# Tuning a nanobody against a clostridial helix-turn-helix protein

The starting design was a nanobody, a single antibody domain with three binding loops, CDR1 to CDR3. Its target was a helix-turn-helix protein from Clostridia, possibly one domain of a larger chain, and the model could not settle on where the nanobody sat. Every structure and binding effect here came from a structure prediction model's assessment of the interface, not from measurement.

Target: MERPRFDIVASGERMREIRRQRNISVKQVMEYMGFESTQAVYKWEAGKCYPQADNLVALAILYNVSPMELLVEEDRVSSSSCLWGNLFAA

Starting nanobody: DVQLVESGGGLVQPGGSLRLSCAASGDLSGILEMGWYRQAPGKQRELVATITDEGGTIYADSVKGRFTISRDNAKNTVYLQMNSLRPEDTAVYYCNALKLLRSGDLVDYWGQGTLVTVSS

Residues are numbered sequentially along each chain, not by an antibody scheme. Each candidate made swaps in the baseline, the best nanobody so far, and was compared with it.

## 1. T52N and I58L

Pairing T52N with I58L in CDR2 was predicted to diminish binding. Neither version had a reliable placement on the target, so no contact could explain the difference. Both swaps were dropped.

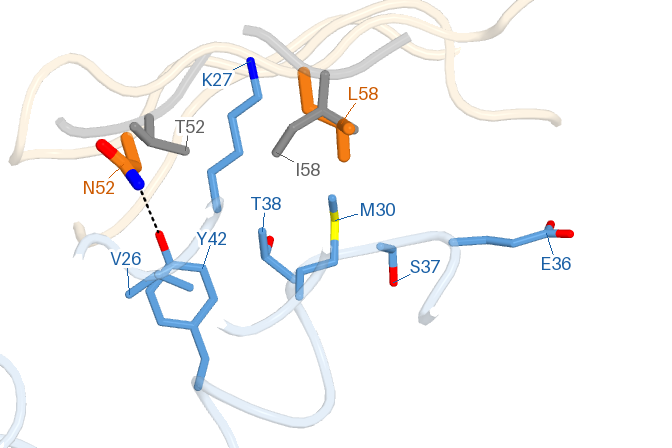
I58L and T52N near target K27, M30, T38 and Y42, with old side chains in gray, new ones in orange and target residues in blue. The close-ups each come from a single predicted structure, whose polar contacts are dashed; the text counts only contacts that most of the models share.

## 2. G30N and L98I

G30N in CDR1 and L98I in CDR3 brought a predicted gain, and this candidate became the baseline. A defined pose emerged, with I98 against the target's Y42 and N30 grazing its W84, G85 and N86. Isoleucine may fit the aromatic ring well, and asparagine may steady a loop that glycine left flexible, but neither swap was tested alone.

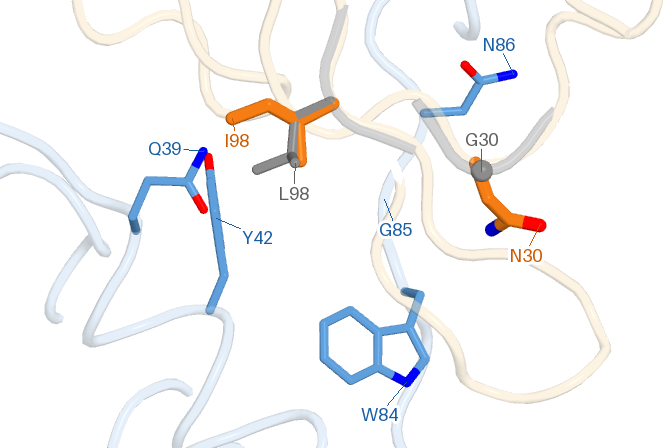
L98I and G30N with target Q39, Y42, W84, G85 and N86.

## 3. T52N

On its own, T52N in CDR2 made a much poorer predicted binder. The threonine had only brushed target Y42 and L87, yet the pose became uncertain without it. Its branched side chain may have helped shape the loop, and it stayed.

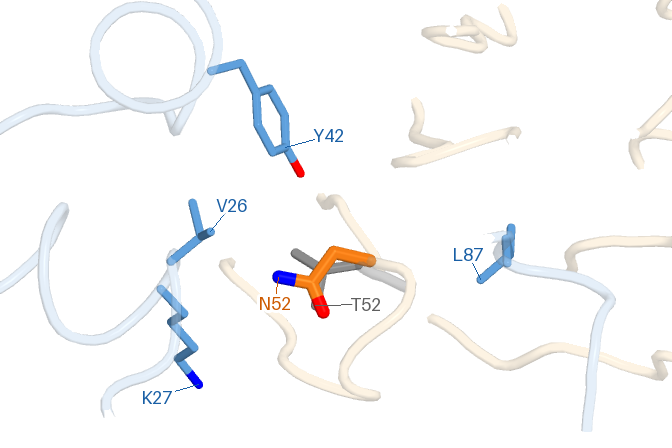
T52N with target V26, K27, Y42 and L87.

## 4. L106R

With L106R in CDR3, predicted binding was sharply reduced. Leucine had nestled against Y42, K43 and A46 on a target helix, and arginine left no dependable pose. A long, charged side chain probably suited that largely nonpolar contact badly, so leucine remained.

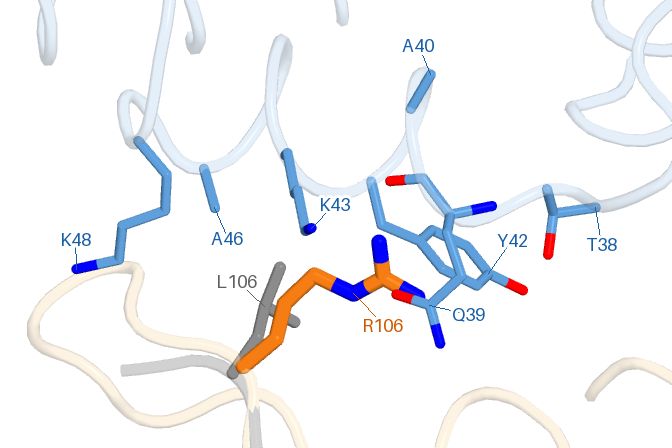
L106R with target Y42, K43, A46 and K48.

## 5. L100K

L100K in CDR3 left predicted binding essentially unchanged. Lysine lay against target W84 as leucine had, plausibly using its hydrocarbon stem, although the backbone hydrogen bond from nanobody G104 to target K48 disappeared. The swap was not adopted.

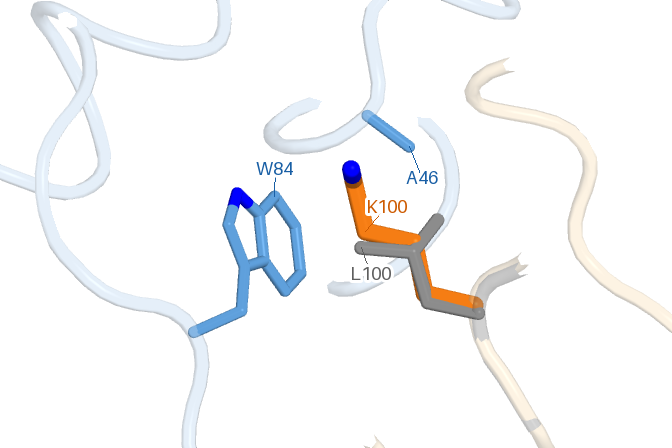
L100K with target A46 and W84.

## 6. D53P

D53P in CDR2 caused a large predicted loss and was discarded. Aspartate had hydrogen-bonded to the backbone of target G85 and rested against G85 and N86. Proline cannot make that side-chain bond and restricts the loop's backbone, either of which could explain why no clear pose survived.

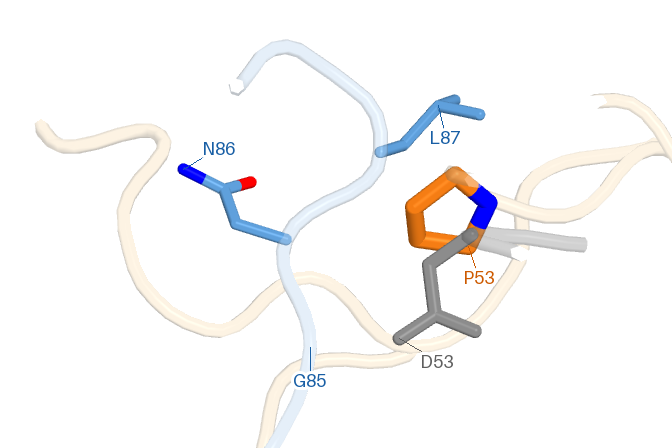
D53P with target G85, N86 and L87.

## 7. L32I and L106D

Combining L32I in CDR1 with L106D in CDR3 was predicted to diminish binding greatly. L32 had leaned on target Y42 and W84, with its backbone hydrogen-bonded to Y42, while L106 covered Y42, K43 and A46. Either altered branching or the new charge could have unsettled the pose, and both leucines were retained.

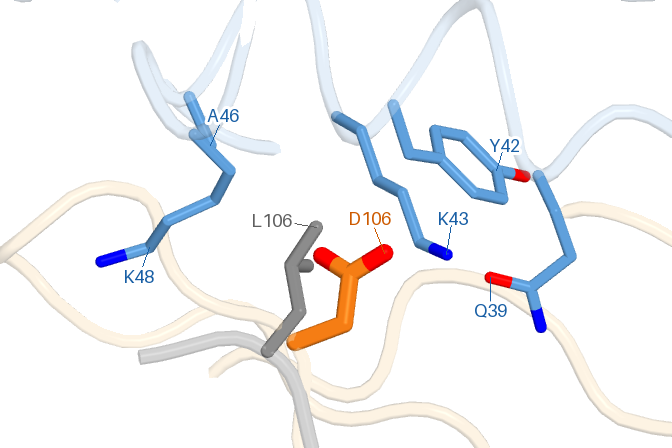
L106D with target Y42, K43, A46 and K48.

## 8. N30G and L100R

N30G in CDR1 together with L100R in CDR3 gave a far poorer predicted binder, which was set aside. Both original residues had touched target W84, N30 only lightly, and the new pair had no reliable pose. The earlier tolerance for lysine at 100 cast some suspicion on the glycine, but arginine could also have been responsible.

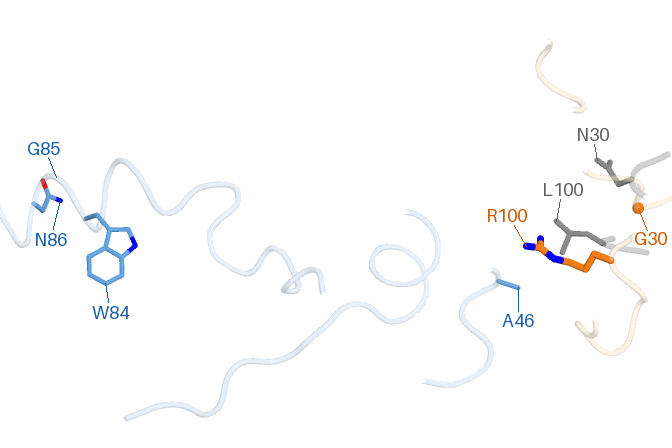
L100R and N30G with target A46, W84, G85 and N86.

## 9. E33M

Predicted binding fell steeply with E33M in CDR1. Glutamate had packed against target T38 and Y42 and hydrogen-bonded to both. Methionine has similar reach but no carboxylate to engage their hydroxyls, a likely reason the pose was lost. Glutamate stayed.

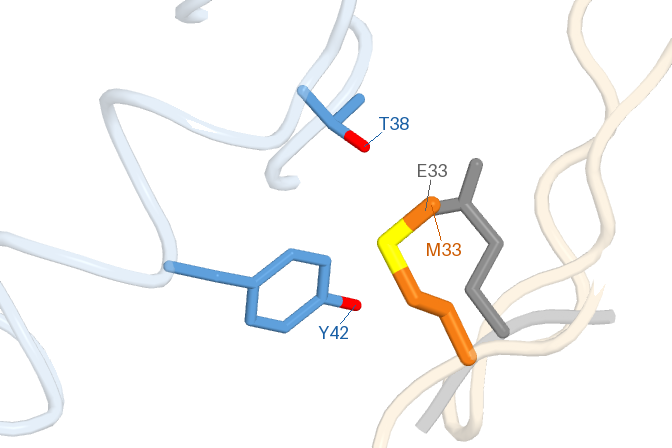
E33M with target T38 and Y42.

## 10. I51Q

I51Q in CDR2 was predicted to boost binding and joined the baseline. Isoleucine had just reached target L87, whereas glutamine made no consistent target contact. The pose shifted, so the benefit may have been indirect, but the residue's own contacts did not explain it.

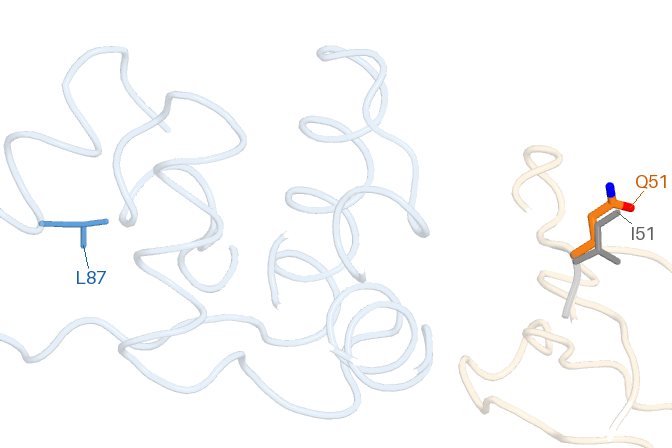
I51Q with target L87.

## 11. T52E and G56S

Two CDR2 swaps, T52E and G56S, produced a large predicted loss, and neither was kept. T52 had skimmed target T38 and Y42, and G56 had grazed K27. The pose became unclear, as it had when T52 alone was replaced, though this pairing could not separate the two effects.

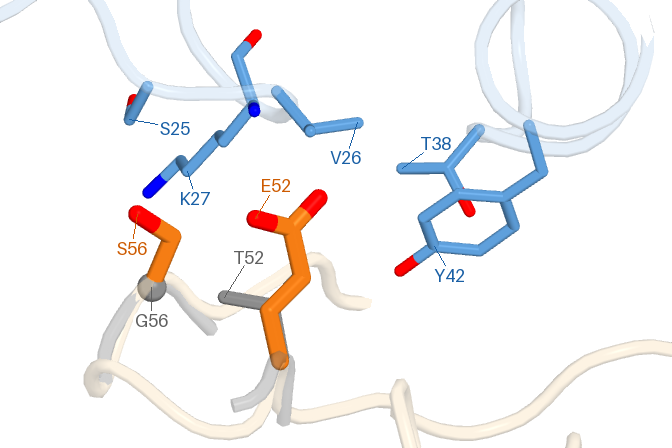
T52E and G56S with target S25, K27, T38 and Y42.

## 12. L106V

L106V in CDR3 strongly reduced predicted binding and was rejected. Valine preserved the hydrophobic character but not the pose. Being shorter, it perhaps could not span target Y42, K43 and A46 as leucine did.

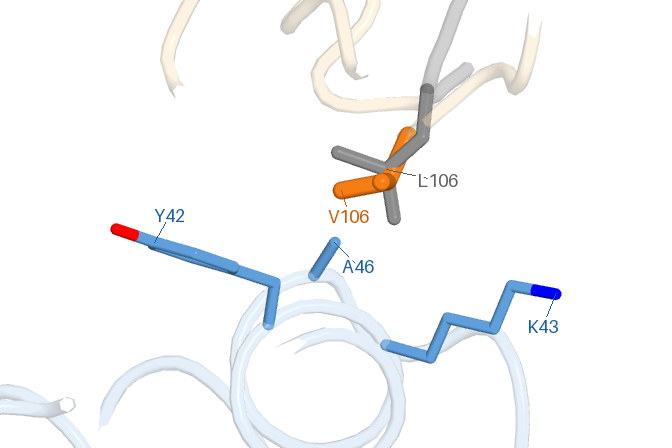
L106V with target Y42, K43 and A46.

## 13. L100P

The CDR3 swap L100P made a far poorer predicted binder, so leucine remained. In the shifted baseline, L100 had only fleeting contact with target R16 and A46. Since lysine had been tolerated earlier, the loss of a clear pose more likely reflected proline's constraint on the loop than a need for leucine.

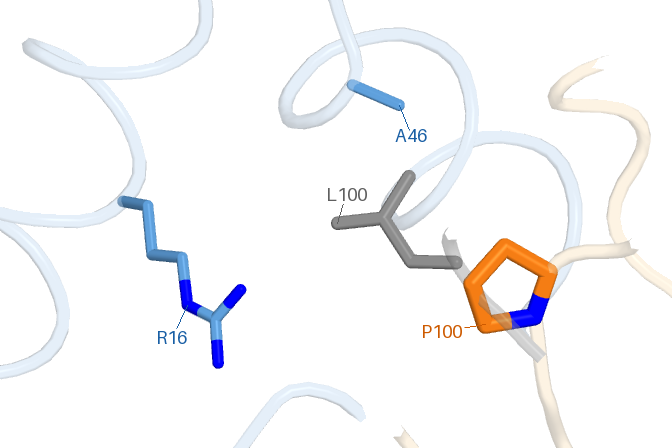
L100P with target R16 and A46.

## 14. V107L

V107L in CDR3 led to a predicted loss and was not carried forward. Neither valine nor leucine touched the target consistently, so the contacts offered no explanation.

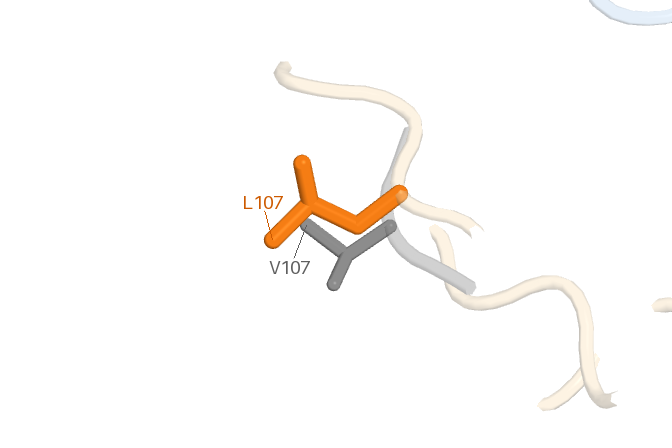
V107L, with no target residue close enough to be drawn.

## 15. L106M

With L106M in CDR3, predicted binding was greatly reduced, and the baseline stood. Flexible, unbranched methionine did not hold the pose in which leucine met target Y42, K43 and A46. Alongside the arginine and valine results, this suggested that the patch required leucine's shape as well as its hydrophobicity.

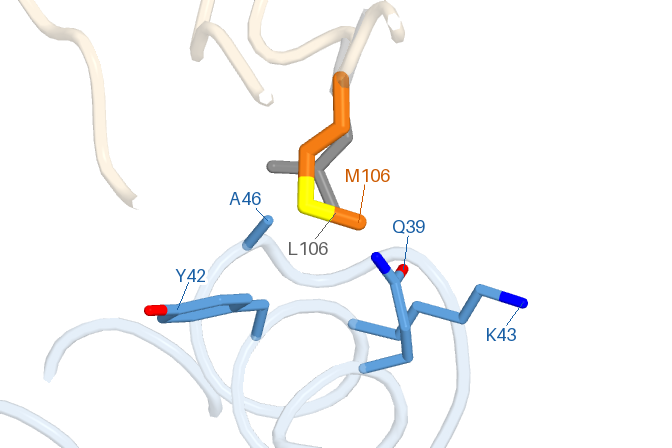
L106M with target Q39, Y42, K43 and A46.

## 16. E54Y

E54Y in CDR2 was predicted to diminish binding severely. Glutamate had formed a salt bridge with target R19, packed against S25 and hydrogen-bonded to the V26 backbone. Bulky, neutral tyrosine could not supply the charge pairing, probably explaining the uncertain pose, and was dropped.

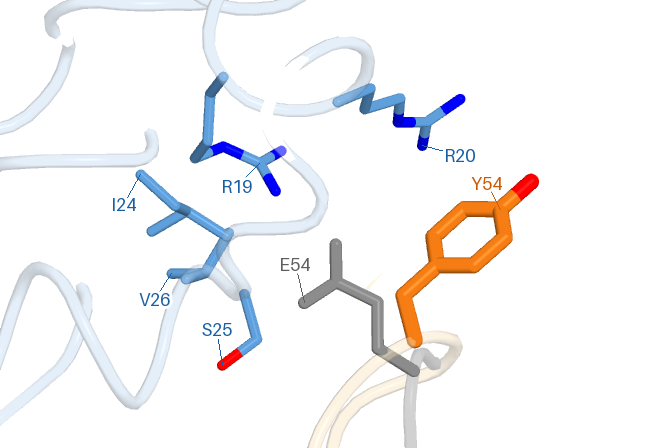
E54Y with target R19, S25 and V26.

## 17. I98M

A large predicted loss followed I98M in CDR3, and isoleucine was kept. It had rested on target Y42, while methionine gave no settled pose. The starting design, with leucine here, had also lacked one, hinting that isoleucine's branching close to the backbone suited this spot.

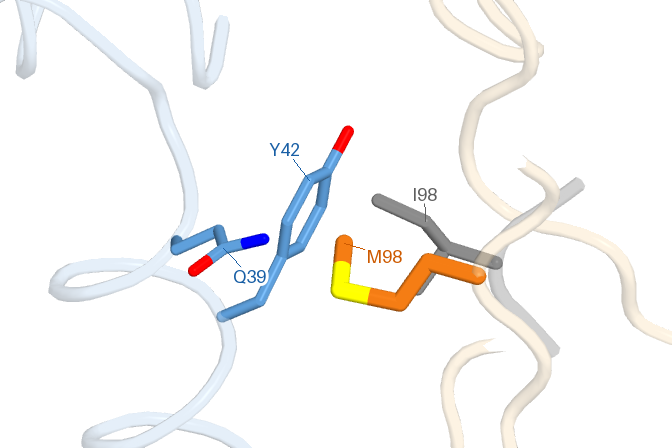
I98M with target Q39 and Y42.

## 18. G56D

G56D in CDR2 greatly improved predicted binding and entered the baseline. Where glycine had merely brushed target K27, aspartate packed against it and hydrogen-bonded to S25. Its negative charge probably also suited the nearby lysine, although no salt bridge was seen.

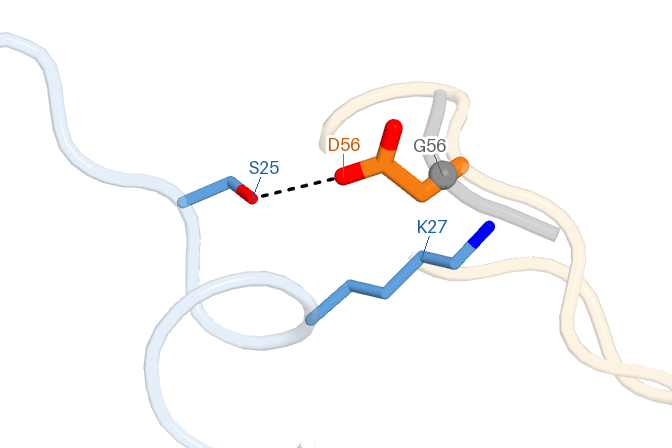
G56D with target S25 and K27.

## The resulting nanobody

The best design was candidate 18, carrying G30N, I51Q, G56D and L98I. It was a far better predicted binder than the start, with a moderately confident modelled interface.

Final nanobody: DVQLVESGGGLVQPGGSLRLSCAASGDLSNILEMGWYRQAPGKQRELVATQTDEGDTIYADSVKGRFTISRDNAKNTVYLQMNSLRPEDTAVYYCNAIKLLRSGDLVDYWGQGTLVTVSS

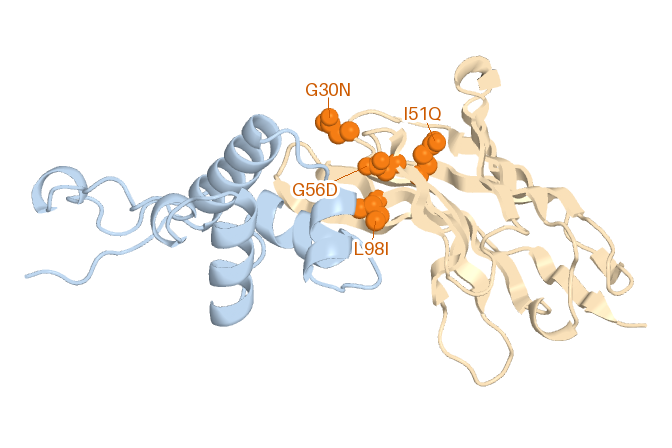
The whole final complex, with the target in pale blue, the nanobody in pale orange and side chains that differ from the start as orange spheres.

## What this target wants

The predictions favored a close fit around the target's Y42. Nanobody L32, I98 and L106 supplied branched hydrophobic side chains there, with L106 extending over K43 and A46. E33 added a carboxylate that hydrogen-bonded to both T38 and Y42.

Around that center, the predictions favored acidic residues facing the target's basic ones. Nanobody E54 paired with target R19, D56 bonded to S25 beside K27, and D105 formed a salt bridge with K48. The backbones of nanobody T57 and G104 hydrogen-bonded to K27 and K48 respectively, while I58 packed against K27 and M30. Of these positions, only 54 and 56 were probed by single swaps.

The predictions argued against replacing the nanobody's acids at 33 and 54 with neutral side chains, putting proline at 53 or 100, or disturbing T52. Even mild hydrophobic swaps at 98 and 106 were costly. Positions with no steady target contact also deserved care, since predicted binding was higher with glutamine at 51 and valine at 107.